The target was a helix-turn-helix protein from Rhodobacterales, possibly a single domain of it: MSDTAIPRLQFSIAEAAVALDLPQSTLESECRHGRGPTFFTVGRRKYTTVELIREWQAKKIAEAQSESAA

The starting design was a 92-residue minibinder: MSVEEIFKKYGISIKEFKEVEAVAEKLAKEPSPSPDSKKLAAKYKKKAKKIKAKLKAAAKAEAGSKKTSALIWLLINIIHFAIYVLTAVLAS

Co-folded model of the target and the binder:
């Protein structure tokens, strides 16, 4: 019970799109292609967290810098 | 242009940018933010808005470079997300 705390802020895909200032269809497409933030399932719904979104954002920056270095 | 080069050119502190991200993540974990946590959220939301304004100006200035503009857009999305999180902390 006390091993790992669930983060207070959790986002559905619709909520994540609003928080990221992205069209929801864009975020959905990125997730389908494996380029989006990690979501986990609770019941029949999928959620992500602040930590998972930050991890994804760091990866996107690193990828963009790699591509532009050439 | 790299992230470090963009931050230097447009007068953005990399330390402050990273602090905003770290504070937003830390406060997002608190189930009931204290008054001190809300004061911290307000402080860093103000800093984040200044950083976002500088990044928006940079995006306009770098519109002629697709690669640099794309990178600045990612940075804007990161700071926008941090502002969203800090705003949610203040509203709770």
């Amino acid at each position: 019970m006390s091993d790992t705390a669930i983060p207070r802020l959790q986002f559905s895909i619709a909520e994540a799109a609003v928080a990221l200032d992205l069209p929801q269809s864009t975020l959905e497409s990125e997730c389908r292609h494996g380029r989006g933030p990690t979501f986990f399932t609770v019941g029949r719904r999928k959620y992500t967290t602040v930590e998972l979104i930050r991890e994804w954002q760091a990866k996107k920056i690193a990828e963009a810098q790699s591509e532009s270095a050439a | 242009m790299s992230v470090e080069e963009i931050f230097k050119k447009y007068g953005i502190s990399i330390k402050e940018f990273k602090e905003v991200e770290a504070v937003a993540e830390k406060l997002a974990k608190e189930p009931s933010p204290s008054p001190d946590s809300k004061k911290l959220a307000a402080k860093y939301k103000k800093k984040a808005k200044k950083i976002k304004a500088k990044l928006k100006a940079a995006a306009k200035a770098e519109a002629g470079s697709k690669k640099t503009s794309a990178l600045i857009w990612l940075l804007i999305n990161i700071i926008h997300f941090a502002i969203y999180v800090l705003t949610a902390v203040l509203a709770s």

The site combined a nonpolar patch on the target (Leu9, Phe11, Ala19, Leu20, Val50 and Ile53) with a helical stretch running from Glu51 and Arg54 through Gln57 and Ile61 to Ser68. Target Asp21 sat in a loop beside the patch. The binder approached mainly with helices 2 and 4. All structures and rankings here are computed predictions, and no affinity was measured. Each variant was compared with the baseline, the best design up to that point.

The first change, F81N, replaced a helix 4 ring that lay against target Phe11, Ala19, Leu20, Val50 and Ile53. The variant ranked far worse. No reliable complex was predicted, probably because a small polar amide could not cover the nonpolar patch as phenylalanine had.

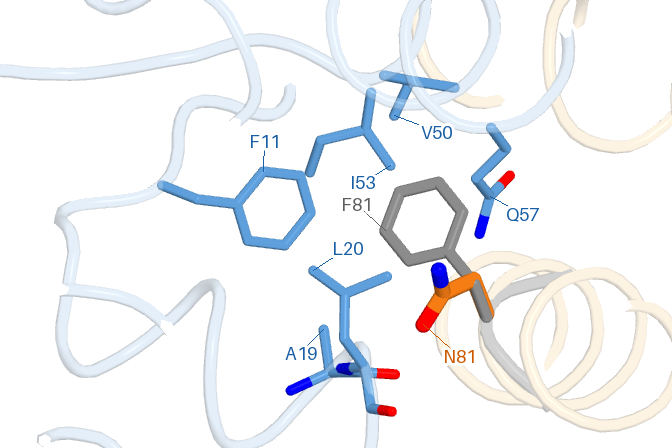
F81N is overlaid on the baseline pose near target Phe11, Leu20 and Val50, with the old side chain gray, the new one orange and target residues blue. These views use one predicted model apiece and draw its polar contacts as dashes; some don't hold up in repeat predictions, and the text doesn't count them.

M1F, E21K and E30R came together. Binder Met1 had grazed target Ser68, Glu21 had grazed target Arg54, and Glu30 had no lasting contact. This combination ranked far worse. Phe1 and Lys21 made no stable contact, Arg30 brushed target Ile6, and binder Val3 and Leu71 lost interactions with target Gln65. Repulsion between lysine and Arg54 may have contributed.

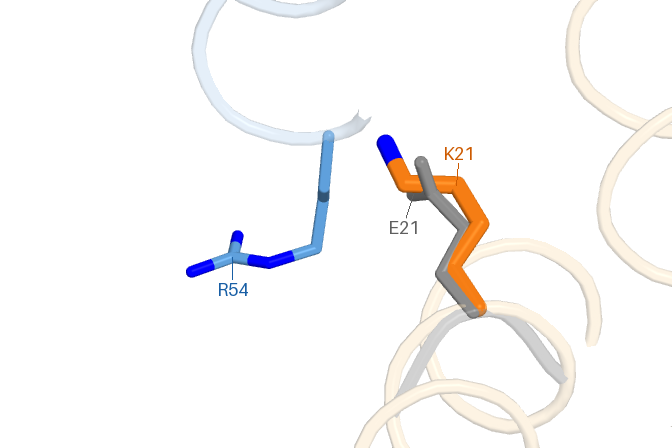
E21K is shown with target Arg54.

A22V enlarged a helix 2 alanine that had no consistent target contact. The ranking stayed about level. Valine only skimmed target Arg54, apparently adding little.

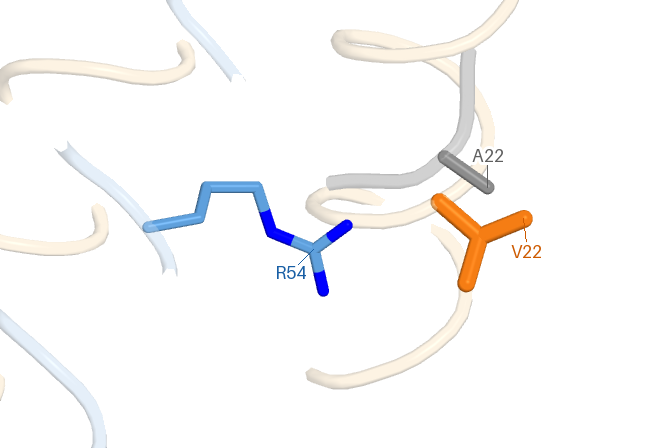
A22V is shown beside target Arg54.

Next came E21W, K67N and I78L. Binder Glu21 had lightly touched target Arg54, Lys67 had brushed target Glu67 and Ser68, and Ile78 had rested on target Gln57 and Ile61. The variant ranked worse. Trp21 lay against Arg54, Asn67 met Ser68, and Leu78 kept isoleucine's partners, but binder Glu25 left target Val50 and Glu51. The bulky tryptophan may have disturbed helix 2, though it was not tested alone.

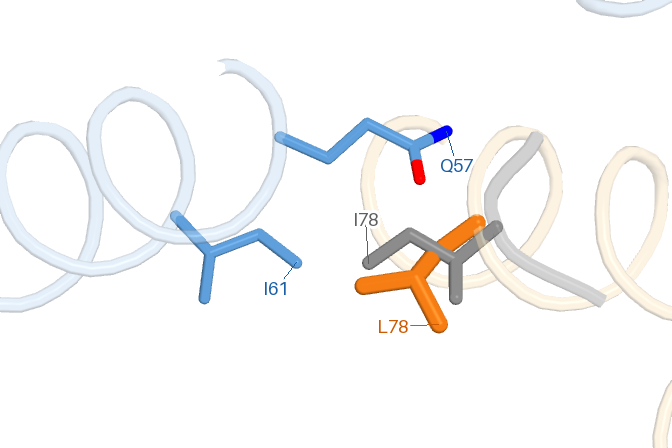
I78L is shown with target Gln57 and Ile61.

A28S, L71A and Y84I altered binder residues that sat against target Leu9 and Val50, Gln65, and Phe11 and Ala19, respectively. The result ranked far worse, with no dependable pose. Each change reduced side-chain size or nonpolar character, so any of them could have loosened the fit.

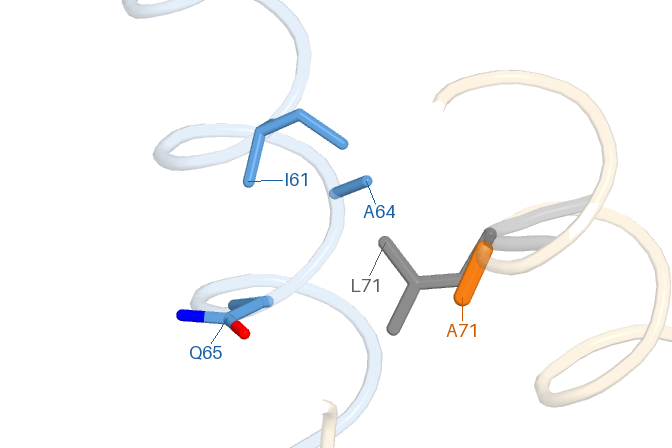
L71A is overlaid on the baseline pose near target Ile61, Ala64 and Gln65.

N77K changed a helix 4 asparagine that made only glancing contact with target Leu20, Asp21, Leu22 and Gln57. It ranked better and became the baseline. Lysine formed a salt bridge with Asp21 and a hydrogen bond to its backbone. Its length and positive charge likely let it engage this acidic loop where asparagine fell short.

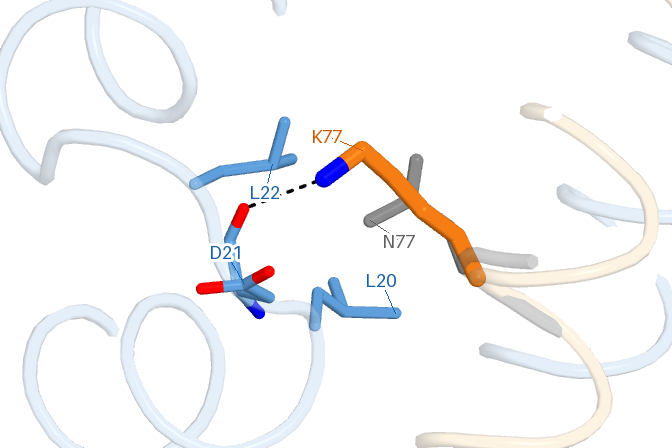
N77K is shown with target Leu20, Asp21 and Leu22.

In that baseline, binder Ala28 nestled against target Leu9 and Val50, sharing a backbone hydrogen bond with Leu9. Its replacement, A28L, ranked far worse. Leucine met target Arg8 and Val50 but lost Leu9, while binder Glu25 lost packing on target Val50 and Glu51, and Phe81 on target Leu20. The larger side chain probably wedged a tight junction apart.

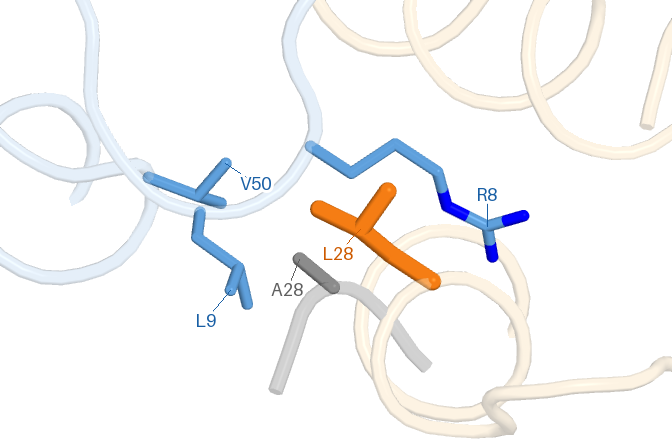
A28L is shown among target Arg8, Leu9 and Val50.

P31R replaced a binder loop proline that brushed target Arg8. The ranking hardly moved. Arginine only grazed target Ile6 and Arg8, suggesting a peripheral position.

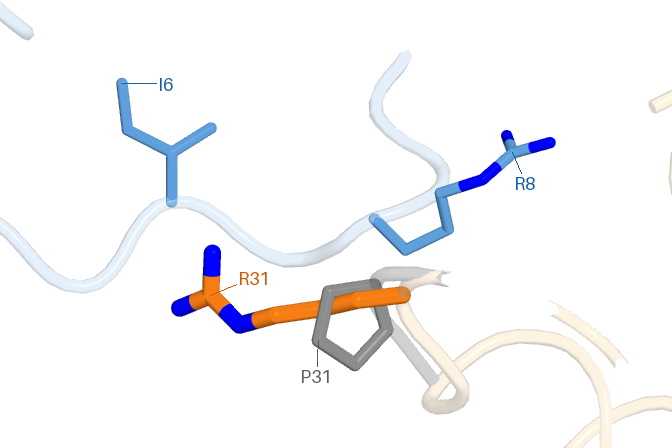
P31R is shown near target Ile6 and Arg8.

E30K, L71T and Y84L followed. Binder Glu30 had skimmed target Arg8, Leu71 had leaned on target Ile61 and Gln65, and Tyr84 had covered target Phe11 and Ala19. Together they ranked far worse, and the binder could not be placed reliably. Lost packing at 71 or 84 was plausible, as was repulsion between Lys30 and Arg8.

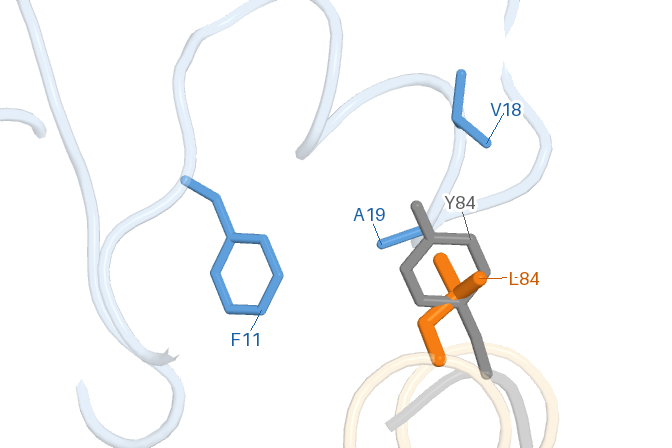
Y84L is shown with target Phe11, Val18 and Ala19.

A88I enlarged a helix 4 residue resting on target Leu9. The variant ranked about the same. Isoleucine kept that partner and binder Tyr84 gained target Val18, so there seemed to be room for bulk, without clear benefit.

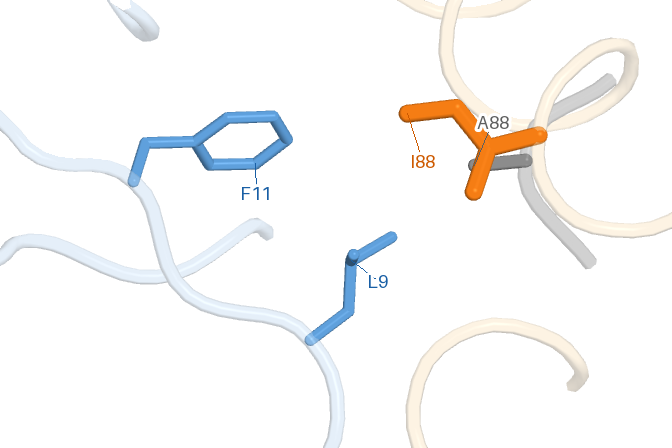
A88I is shown beside target Leu9 and Phe11.

E21L, I78Q and A88L were then combined. Binder Glu21 had by now formed a salt bridge with target Arg54, Ile78 lay on target Gln57 and Ile61, and Ala88 on target Leu9. The variant ranked better, and all three changes were kept. Leu21 only brushed Arg54, Gln78 kept the same partners, and Leu88 reached target Phe11 as well as Leu9. Binder Lys77 gained a backbone hydrogen bond to Gln57 and Tyr84 reached target Val18, while Leu75 left Ile61. Fuller coverage of the nonpolar patch may have helped, but no single change could be credited.

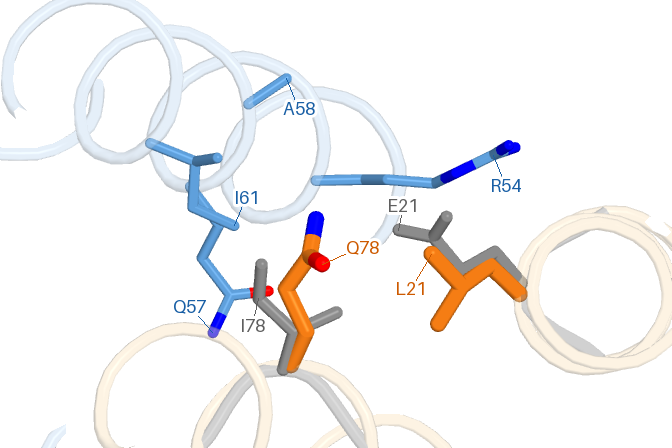
I78Q and E21L are shown with target Arg54, Gln57 and Ile61.

A22D, A59E and K67S changed binder Ala22, which grazed target Arg54, Ala59, which lacked any regular contact, and Lys67, which brushed target Glu67 and Ser68. This set ranked better and formed the new baseline. Asp22 made a salt bridge with Arg54, Ser67 settled against Ser68, and Glu59 stayed off the target. Binder Trp73 gained target Leu22, although Lys18 neared the like-charged Arg54 and Glu25 stopped packing on it. The added charge pair was a plausible, unisolated source of the gain.

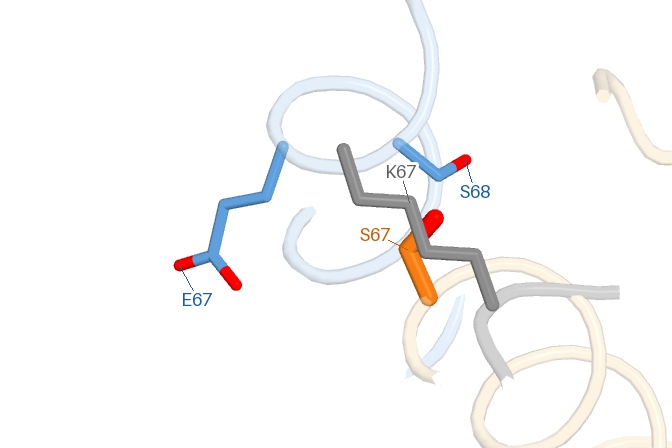
K67S is shown with target Glu67 and Ser68.

E25N removed a binder acid that bridged to target Arg54 and lay against target Val50 and the like-charged Glu51. There was no clear change in rank. Asparagine touched all three only lightly, and binder Leu21 gained a backbone hydrogen bond to Arg54. Lost attraction and relieved repulsion may have cancelled.

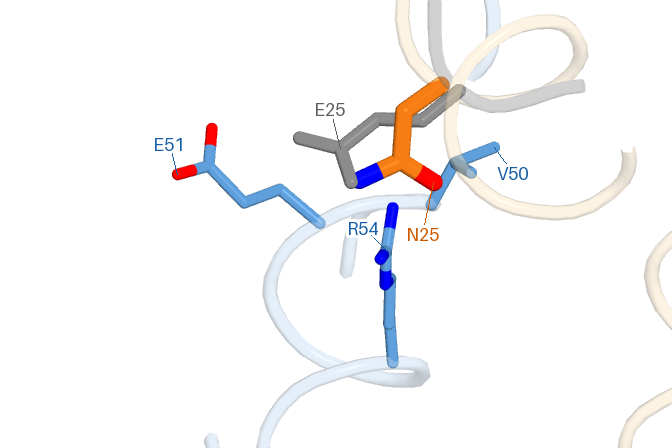
E25N is shown with target Val50, Glu51 and Arg54.

W73Y, F81Y and Y84I altered the helix 4 aromatics. Binder Trp73 had lain on target Leu22, Phe81 on the nonpolar patch, and Tyr84 on target Val18 and Ala19. The variant ranked far worse and yielded no trustworthy complex. Burying a hydroxyl at 81 or losing the ring at 84 could each have been costly.

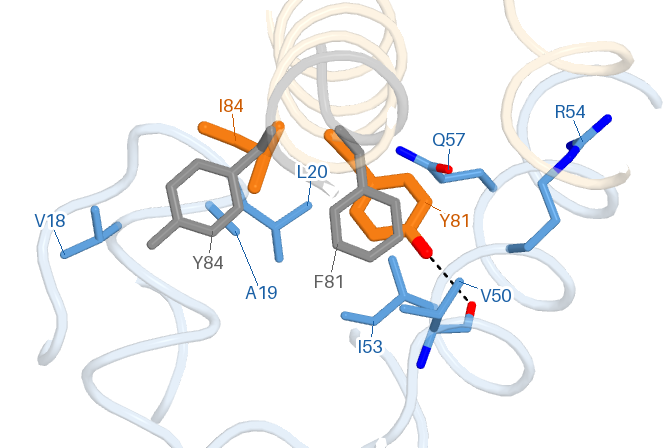
F81Y and Y84I are shown near target Val18, Ala19, Leu20 and Val50.

E25Y, L71I and A91V came next. Binder Glu25 had contacted target Val50, Glu51 and Arg54, Leu71 had met target Ala64 and Gln65, and Ala91 had no persistent partner. The ranking was essentially unchanged. Tyr25 lay on Val50 and Arg54, Ile71 kept only Ala64, and Val91 remained free. Binder Tyr84 regained target Phe11, Val85 lost Val50, and Lys18 moved away from Arg54, so gains and losses perhaps balanced.

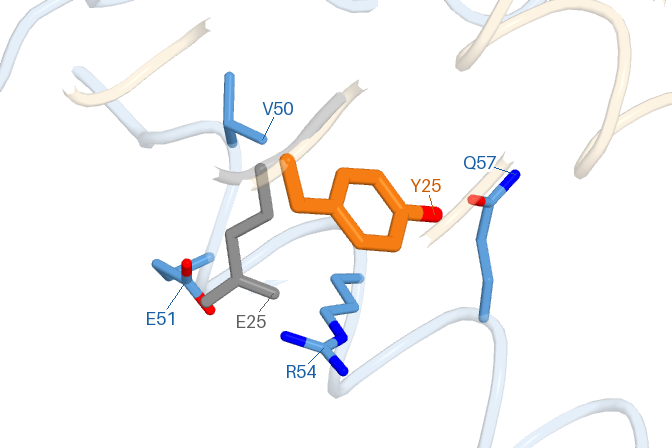
E25Y is shown with target Val50, Glu51 and Arg54.

L71W, V85T and L88E replaced binder side chains resting on target Ala64 and Gln65, Val50, and Phe11, respectively. They ranked far worse, leaving the pose uncertain. Threonine and glutamate would have brought polar groups to the nonpolar patch, and tryptophan may have crowded the target helix.

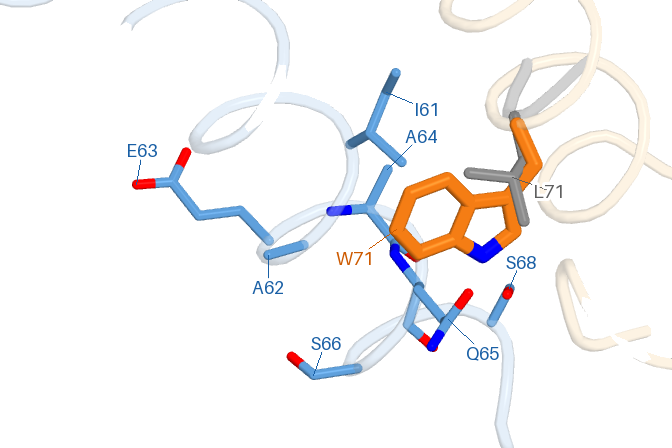
L71W is overlaid on the baseline pose near target Ile61, Ala64 and Gln65.

S67K restored lysine where the binder's serine met target Ser68. It ranked level with the baseline. Lysine kept that contact, and binder Lys18 drew away from target Arg54. This suggested that K67S had contributed little to the earlier gain.

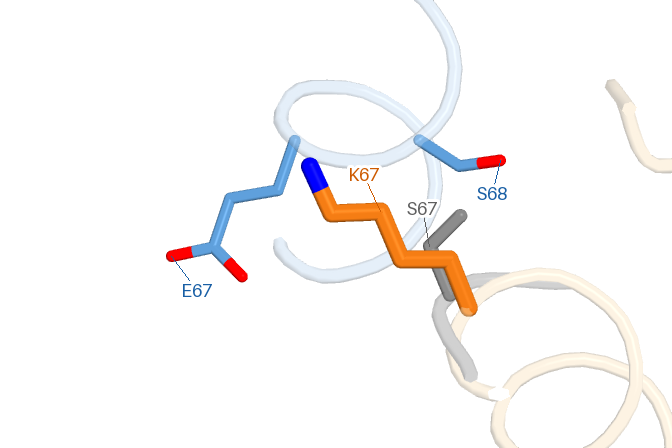
S67K is shown beside target Glu67 and Ser68.

L71D, K77A and H80E were made together. Binder Leu71 had touched target Ala64 and Gln65, Lys77 had bonded to target Asp21 and Gln57, and His80 had rested on target Leu20 and Asp21. The variant ranked far worse, with no convincing pose. Removing the salt bridge while placing an acid beside Asp21 probably hurt, and aspartate at 71 may have too.

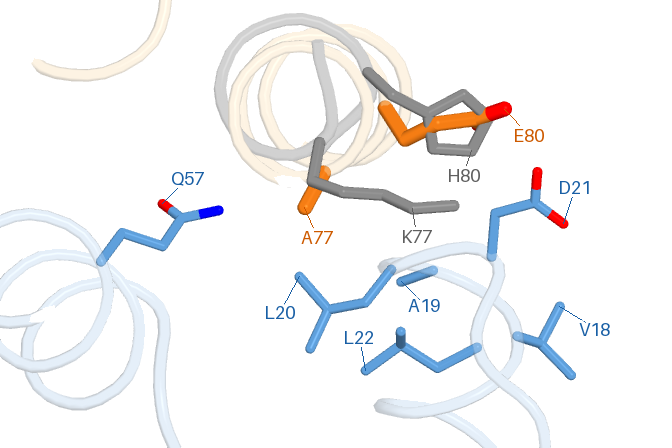
K77A and H80E are shown with target Leu20, Asp21 and Gln57.

K29H replaced a helix 2 lysine that formed a salt bridge with target Glu51. The rank held roughly steady. Histidine merely brushed target Arg8, so that bridge appeared dispensable.

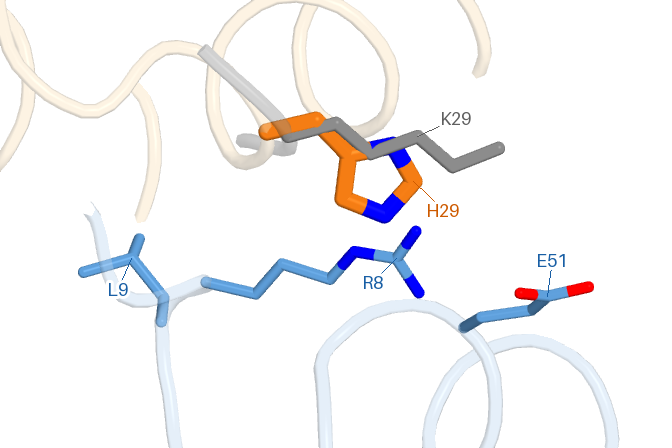
K29H is shown with target Arg8, Leu9 and Glu51.

The best design carried E21L, A22D, A59E, K67S, N77K, I78Q and A88L. It ranked far better than the start and had a confidently predicted interface: MSVEEIFKKYGISIKEFKEVLDVAEKLAKEPSPSPDSKKLAAKYKKKAKKIKAKLKAAEKAEAGSKSTSALIWLLIKQIHFAIYVLTLVLAS

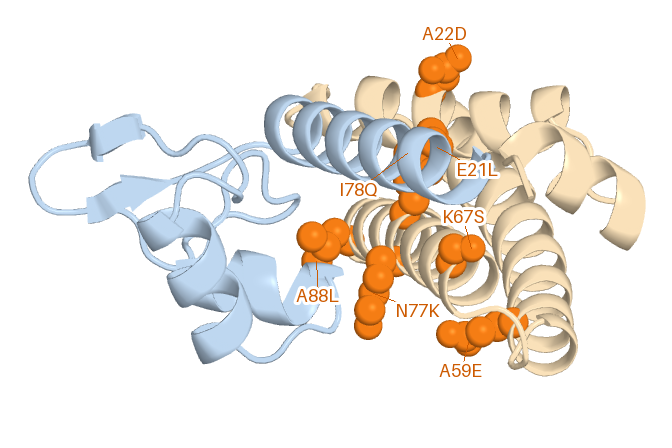
The final complex is shown with the target pale blue, the binder pale orange and the changed side chains as orange spheres.

The predictions favored a nonpolar helix 4 face over the target's nonpolar patch, centered on binder Phe81 and flanked by Tyr84, Val85 and Leu88. They also favored small alanine at binder position 28 against target Val50, and lysine at 77 to pair with target Asp21. With evidence only from combined changes, they leaned toward an acid at 22 facing target Arg54, a ring at 84, and leucine or isoleucine at 71 near target Ala64. Binder positions 25, 29, 31 and 67 tolerated the substitutions tried alone. The clearest things to avoid were a small polar residue at 81 and bulk at 28. Polar groups at 85 or 88 and an acid at 80 were also suspect, though never tested separately.